The target is ATP synthase subunit delta from Flavobacterium.

Target sequence: MSRAAIRYAKAIIENAVANGRVDAISHDMILINQTVSSNEELKQFLSSPVVKPQAKFDAINEVFASVQPDTKGLFLLLKENKRFELLGEIAQQYKVQHDVLNGIEEAHVTTAFPITQELESKVLAKIKEFSNKKITLINTVDSSIIGGFILRIGDQQYNASVSSRLQQLKREFSN

Starting binder sequence: NKARLDLVVGIMKLLYPGLKGLIKLAAKVVKNSKDEEEAEREAEKIAKLFDDDDERELFKAYAELFIEFFFGDDDN

All structures and binding outcomes described here are computed predictions, not measurements.

Trial 1 introduces L19Y+E44R into the starting design, the first baseline. With both in place, the binder is predicted to outbind that baseline, and the pair is carried forward. Neither position 19, in a loop, nor position 44, in helix 3, holds a steady target contact before or after. Binder Y62 gains a hydrogen bond to the backbone of target G147, so the benefit may be indirect, and it cannot be assigned to either mutation.

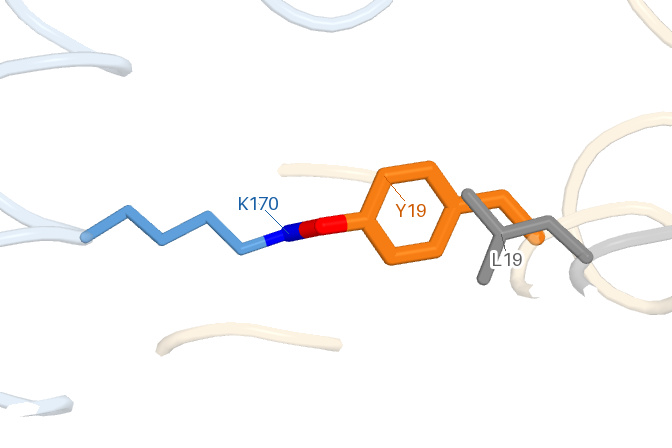
L19Y is shown with target K170, with the old side chain in gray, the new one in orange and the target residue in blue. Throughout, dashed lines are the polar contacts of just the one model drawn; the text goes by what most predictions agree on, which may be fewer bonds.

In trial 2, the F69Y change in helix 4 decreases the binder's predicted affinity and is discarded. Binder F69 rests against target Y158, N159 and A160. Tyrosine donates or accepts a hydrogen bond at the N159 backbone but keeps only the packing against Y158. Burying a hydroxyl costs its interactions with water, and the new bond probably does not repay both that cost and the lost packing.

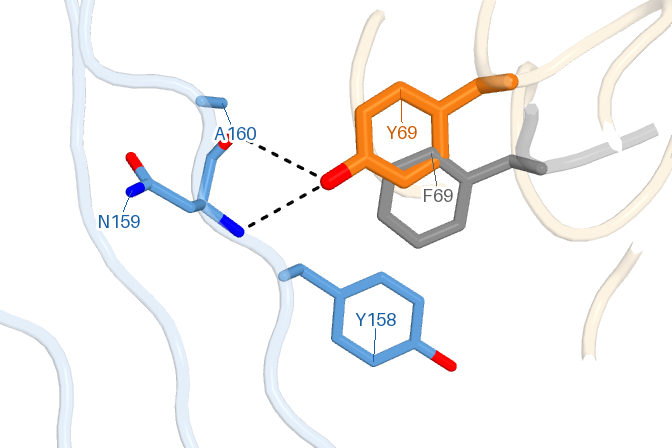
F69Y is shown with target Y158, N159 and A160.

The F50I variant of trial 3 is predicted to perform on par with the baseline and is not kept. Neither side chain at this loop position engages the target steadily. The hydrogen bond from binder Y62 to target G147 disappears without evident cost, suggesting that it is not decisive by itself.

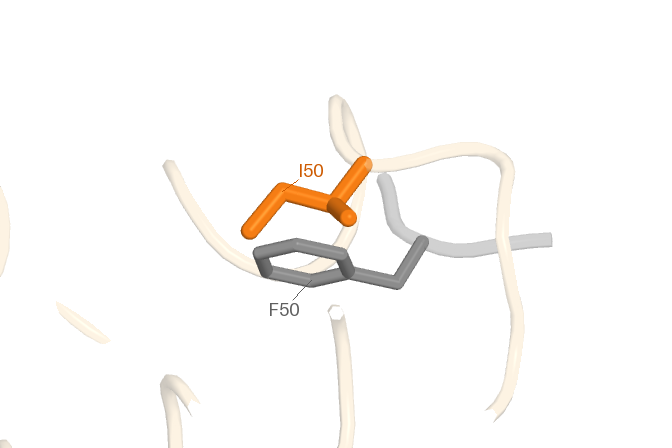
F50I is shown, with no target residue near enough to draw.

With E57R in helix 4, the binder of trial 4 is expected to match the baseline, which stays unchanged. Glutamate and arginine both only graze target L166, which may explain why reversing the charge matters so little. Elsewhere, binder A61 gains contact with target L166, while binder Y62 loses its hydrogen bond.

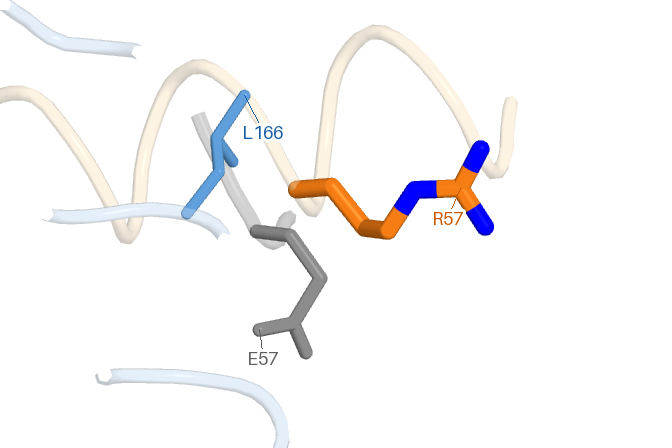
E57R is shown with target L166.

In trial 5, M12L+L15W in helix 1 sharply decreases predicted affinity and is rejected. In the baseline, binder M12 lies against target G148 and F149, and binder L15 nestles among target T111, F113, L119 and F149. The variant cannot be placed reliably on the target. Tryptophan may be too large for the leucine site, or branched leucine may fit less well than flexible methionine, but the two effects are not separated.

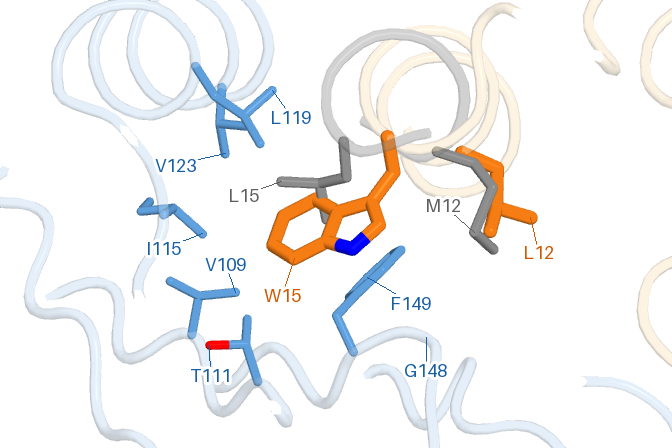
M12L+L15W is shown with target T111, I115, L119, V123, G148 and F149.

Against the target, the V8Y+D54Q variant of trial 6 is predicted to perform far worse than the baseline and is dropped. Binder V8, in helix 1, contacts target F149 and Y158. Tyrosine instead packs against F149 and A160 and hydrogen-bonds to both backbones. In helix 4, binder Q54 merely brushes target F173, where D54 had no steady contact. Binder L7 also gains target L151. The added contacts plausibly fail to offset the strain of fitting a large ring into a valine site, although D54Q may contribute.

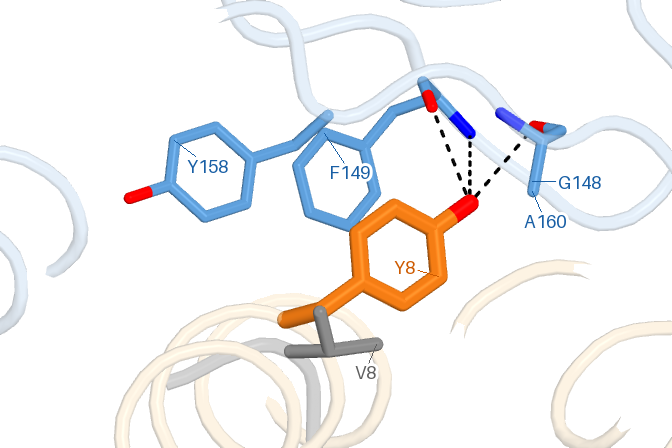
V8Y is shown with target G148, F149, Y158 and A160.

With I11V+D54M in trial 7, the binder is predicted to match the baseline, and neither mutation is retained. Shortening binder I11, in helix 1, preserves its contact with target F149 but gives up V123 and K126. Binder M54 meanwhile reaches the hydrophobic target residues L169 and F173. A loss at one site may cancel a gain at the other, or both may be minor.

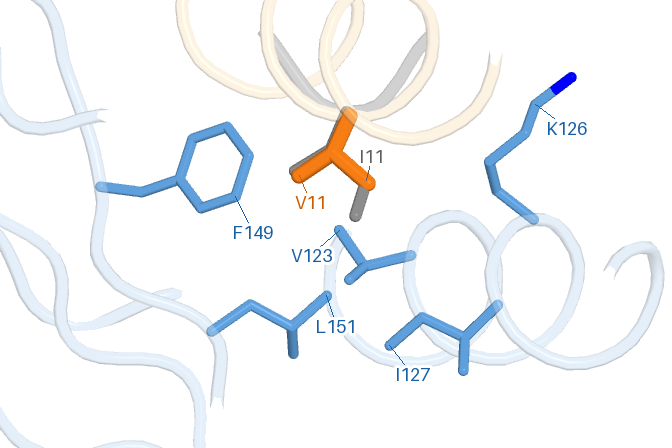
I11V is shown with target V123, K126, I127, F149 and L151.

In trial 8, I11F+Y19E greatly lowers the binder's computed affinity and is rejected. No dependable bound arrangement emerges. Binder I11 fits among target V123, K126 and F149, where a rigid aromatic ring may lack room. Y19E also puts a charge at a loop position with no steady target contact, so an indirect effect cannot be excluded.

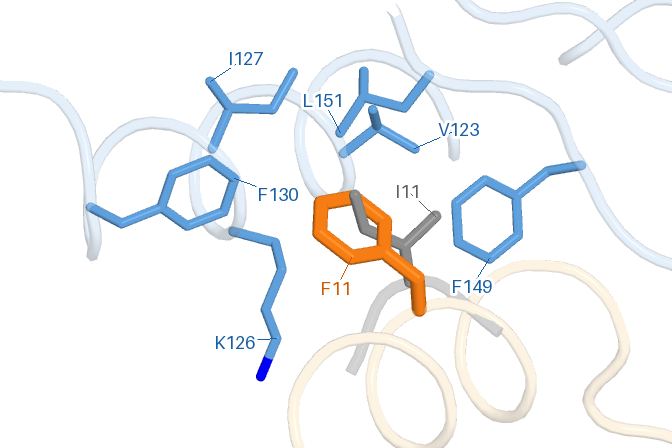
I11F is shown with target V123, K126, I127, F130, F149 and L151.

The A3R+D6N variant of trial 9 is modelled as performing on par with the baseline and is not adopted. Both original residues, early in helix 1, touch target F130. Binder R3 keeps that contact and adds a hydrogen bond to the F130 backbone, whereas binder N6 no longer engages the target. Binder L7 picks up target L151. These gains and losses may roughly balance.

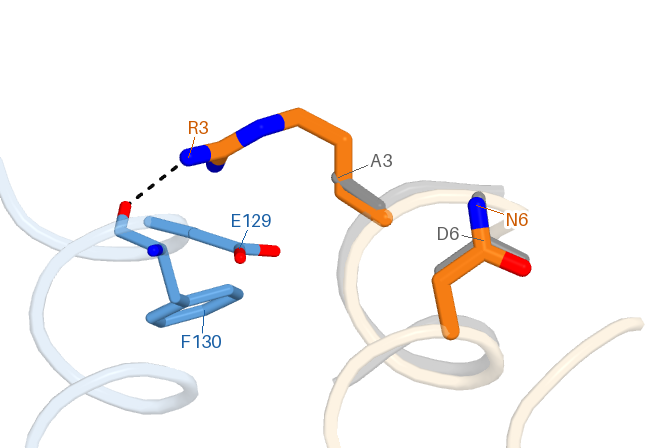
A3R+D6N is shown with target E129 and F130.

With V8F+M12S in trial 10, the binder is predicted to fall far short of the baseline, and the pair is discarded. Binder F8 retains target F149 and Y158 and adds L151, but the small, polar S12 loses target G148 and scarcely reaches F149. Binder D6 and L7 part from target F130 and Y158, respectively, and the binder's Y62 hydrogen bond is lost. Extra bulk at position 8 may displace helix 1 while serine leaves hydrophobic surface uncovered.

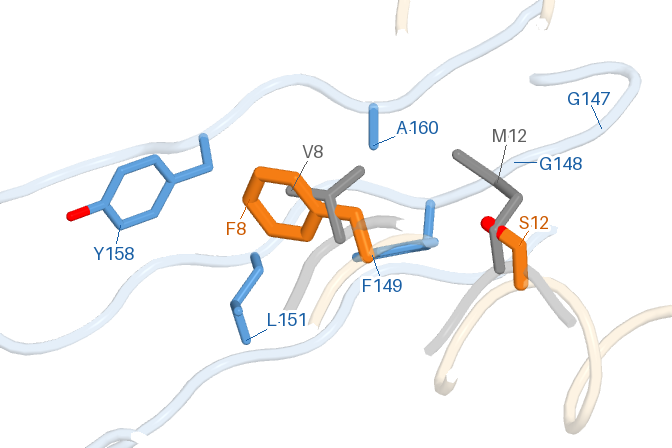
V8F+M12S is shown with target G147, G148, F149, L151, Y158 and A160.

In trial 11, L14Y+F69M decreases predicted affinity and is not kept. In helix 1, binder L14 contacts target K122 and V123, whereas tyrosine exchanges the hydrophobic V123 for K126. Binder M69 retains target A160 but loses Y158 and N159. Either loss of packing could account for the result, which comes despite a new contact between binder L7 and target L151.

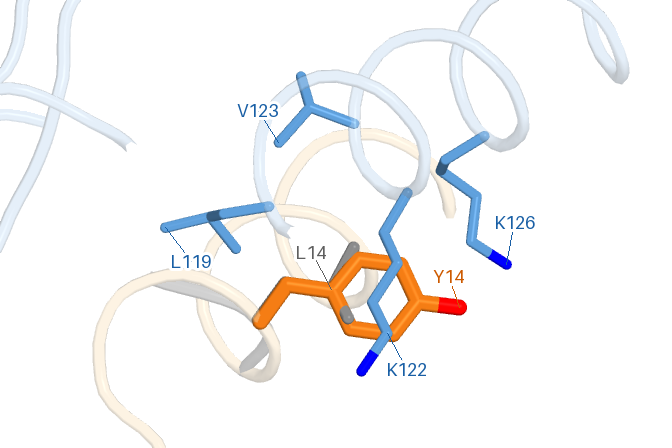
L14Y is shown with target L119, K122, V123 and K126.

Against the target, the K60L variant of trial 12 is predicted to perform better than the baseline and replaces it. Binder K60, in helix 4, has no steady contact, but leucine settles against target L169 and F173. Covering this hydrophobic patch with a nonpolar side chain is the likely source of the gain. Other contacts form too: binder R44 makes a salt bridge with target E172, binder E57 meets target F173, and binder A61 meets target L166.

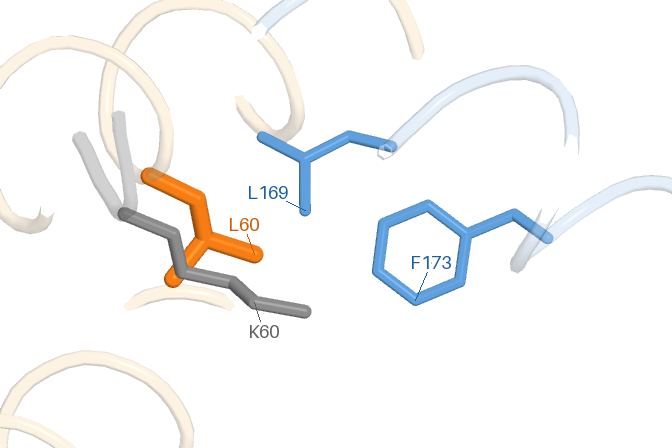
K60L is shown with target L169 and F173.

With A61L+L65F in helix 4, the binder of trial 13 is expected to underperform the baseline, and both mutations are dropped. Binder A61 sits against target L166, while leucine only skims V162 and R165. Binder F65 adds target S161 and V162 to the A160 and R165 contacts of L65, and binder E64 gains packing and a salt bridge with target R165. However, binder Y16, R44 and E57 lose their contacts with target G147, E172 and F173, respectively. The larger side chains may wedge the helix out of its previous position.

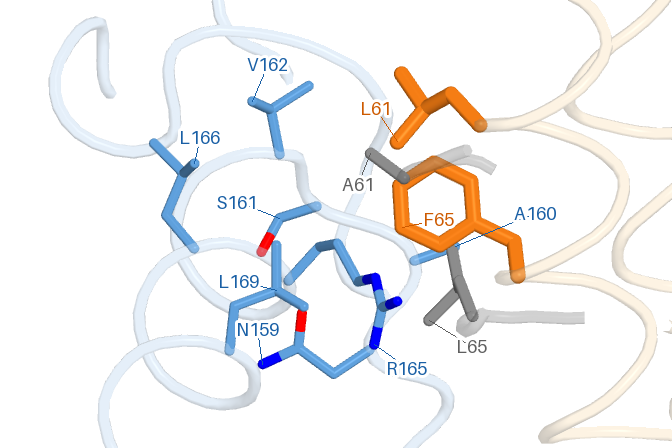
A61L+L65F is shown with target A160, S161, V162, R165, L166 and L169.

In trial 14, the E64K change in helix 4 reduces the binder's modelled affinity and is rejected. Binder E64 lightly touches target R165 and L169, whereas lysine lies against R165 and Q168. The closer contact brings a positive charge beside the target arginine, so less favorable electrostatics is a reasonable explanation.

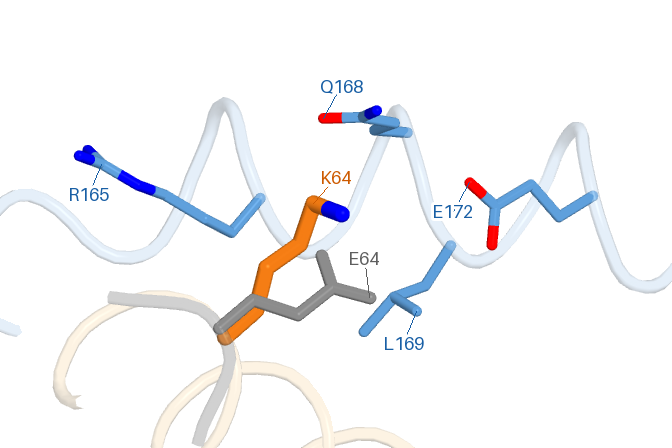
E64K is shown with target R165, Q168, L169 and E172.

The A3R+E57I variant of trial 15 is predicted to perform better than the baseline, and both mutations are carried forward. Binder R3 again adds a hydrogen bond to the backbone of target F130. Binder I57 keeps the glutamate's contacts with target K170 and F173 and adds L169, while binder L65 gains target V162. Replacing a charge with a nonpolar side chain plausibly suits this patch. A3R brought no net gain alongside D6N, which hints at a role for E57I, but neither mutation is tested alone.

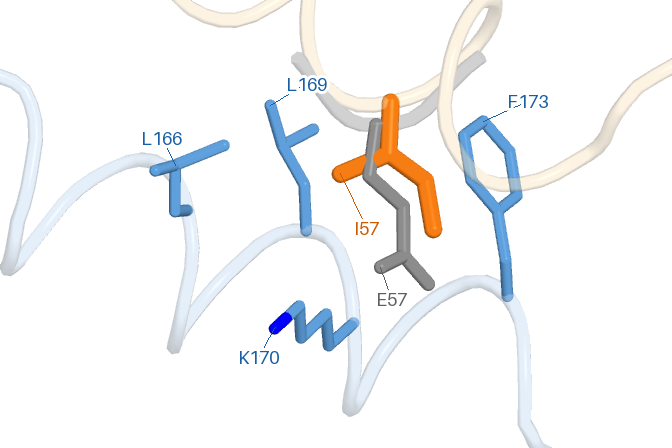
E57I is shown with target L166, L169, K170 and F173.

With R4W+L15W in helix 1, the binder of trial 16 is predicted to underperform the baseline by a wide margin, and the pair is discarded. Binder R4 normally lies against target Y158, and binder L15 among target T111, F113, L119 and F149. The variant has no reliable placement from which to read new contacts. Both variants containing L15W behave this way, which points to crowding at position 15, though each carries a second mutation.

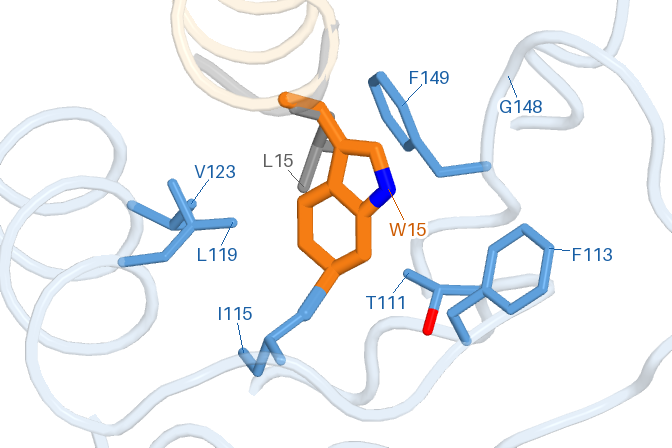
L15W is shown with target T111, F113, I115, L119, V123, G148 and F149.

In trial 17, the K24D change in helix 2 leaves predicted affinity essentially unaltered and is not retained. Neither residue makes a steady target contact, consistent with a charge reversal outside the interface.

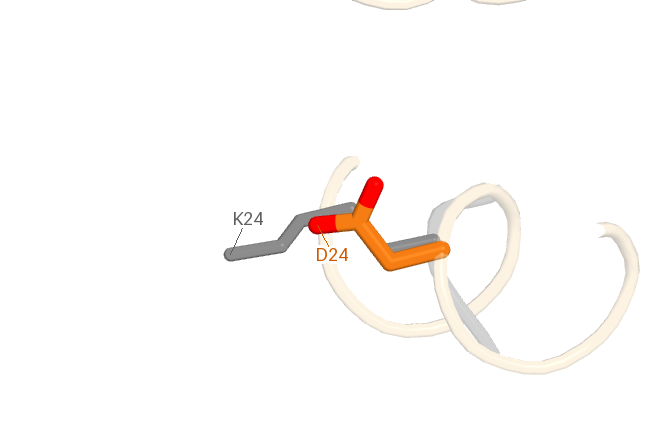
K24D is shown, with no target residue near enough to draw.

The best design is that of trial 15, which carries A3R+L19Y+E44R+E57I+K60L and is predicted to bind far better than the starting design, with a confidently modelled interface.

Final binder sequence: NKRRLDLVVGIMKLLYPGYKGLIKLAAKVVKNSKDEEEAEREARKIAKLFDDDDERILFLAYAELFIEFFFGDDDN

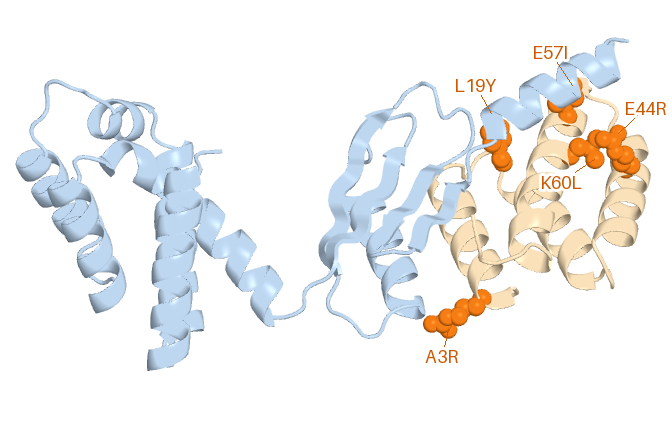
The final complex is shown with the target in pale blue, the binder in pale orange and the side chains that differ from the start as orange spheres.

The predictions favor a binder that covers the target's hydrophobic surfaces with closely fitting side chains from helices 1 and 4. In helix 1, binder L7, V8, I11, M12, L14 and L15 cover the region around target V123, F149 and Y158, and small to medium nonpolar residues appear to suit them. At the edges, binder R3 and D6 meet target F130, binder R4 meets target Y158, and binder Y16 and Y62 hydrogen-bond to the backbones of target G148 and G147, respectively.

In helix 4, the predictions favor aliphatic residues at binder positions 57 and 60 against target L169 and F173, with the clearest evidence for leucine at 60. They also favor keeping the small binder A61 against target L166, binder L65 against target A160, V162 and R165, and binder F69 against target Y158 to A160. Complementary charges border this surface, with binder R44 paired to target E172 and binder E68 to target R165.

The predictions disfavor a hydroxyl on the ring at binder position 69, a positive charge at 64 and joint enlargement of 61 and 65. Every variant with an aromatic residue at 8, 11 or 15 is predicted to bind far worse, although each includes another mutation. Additional contacts or hydrogen bonds do not by themselves improve predicted binding, and seem most useful when the existing packing is preserved.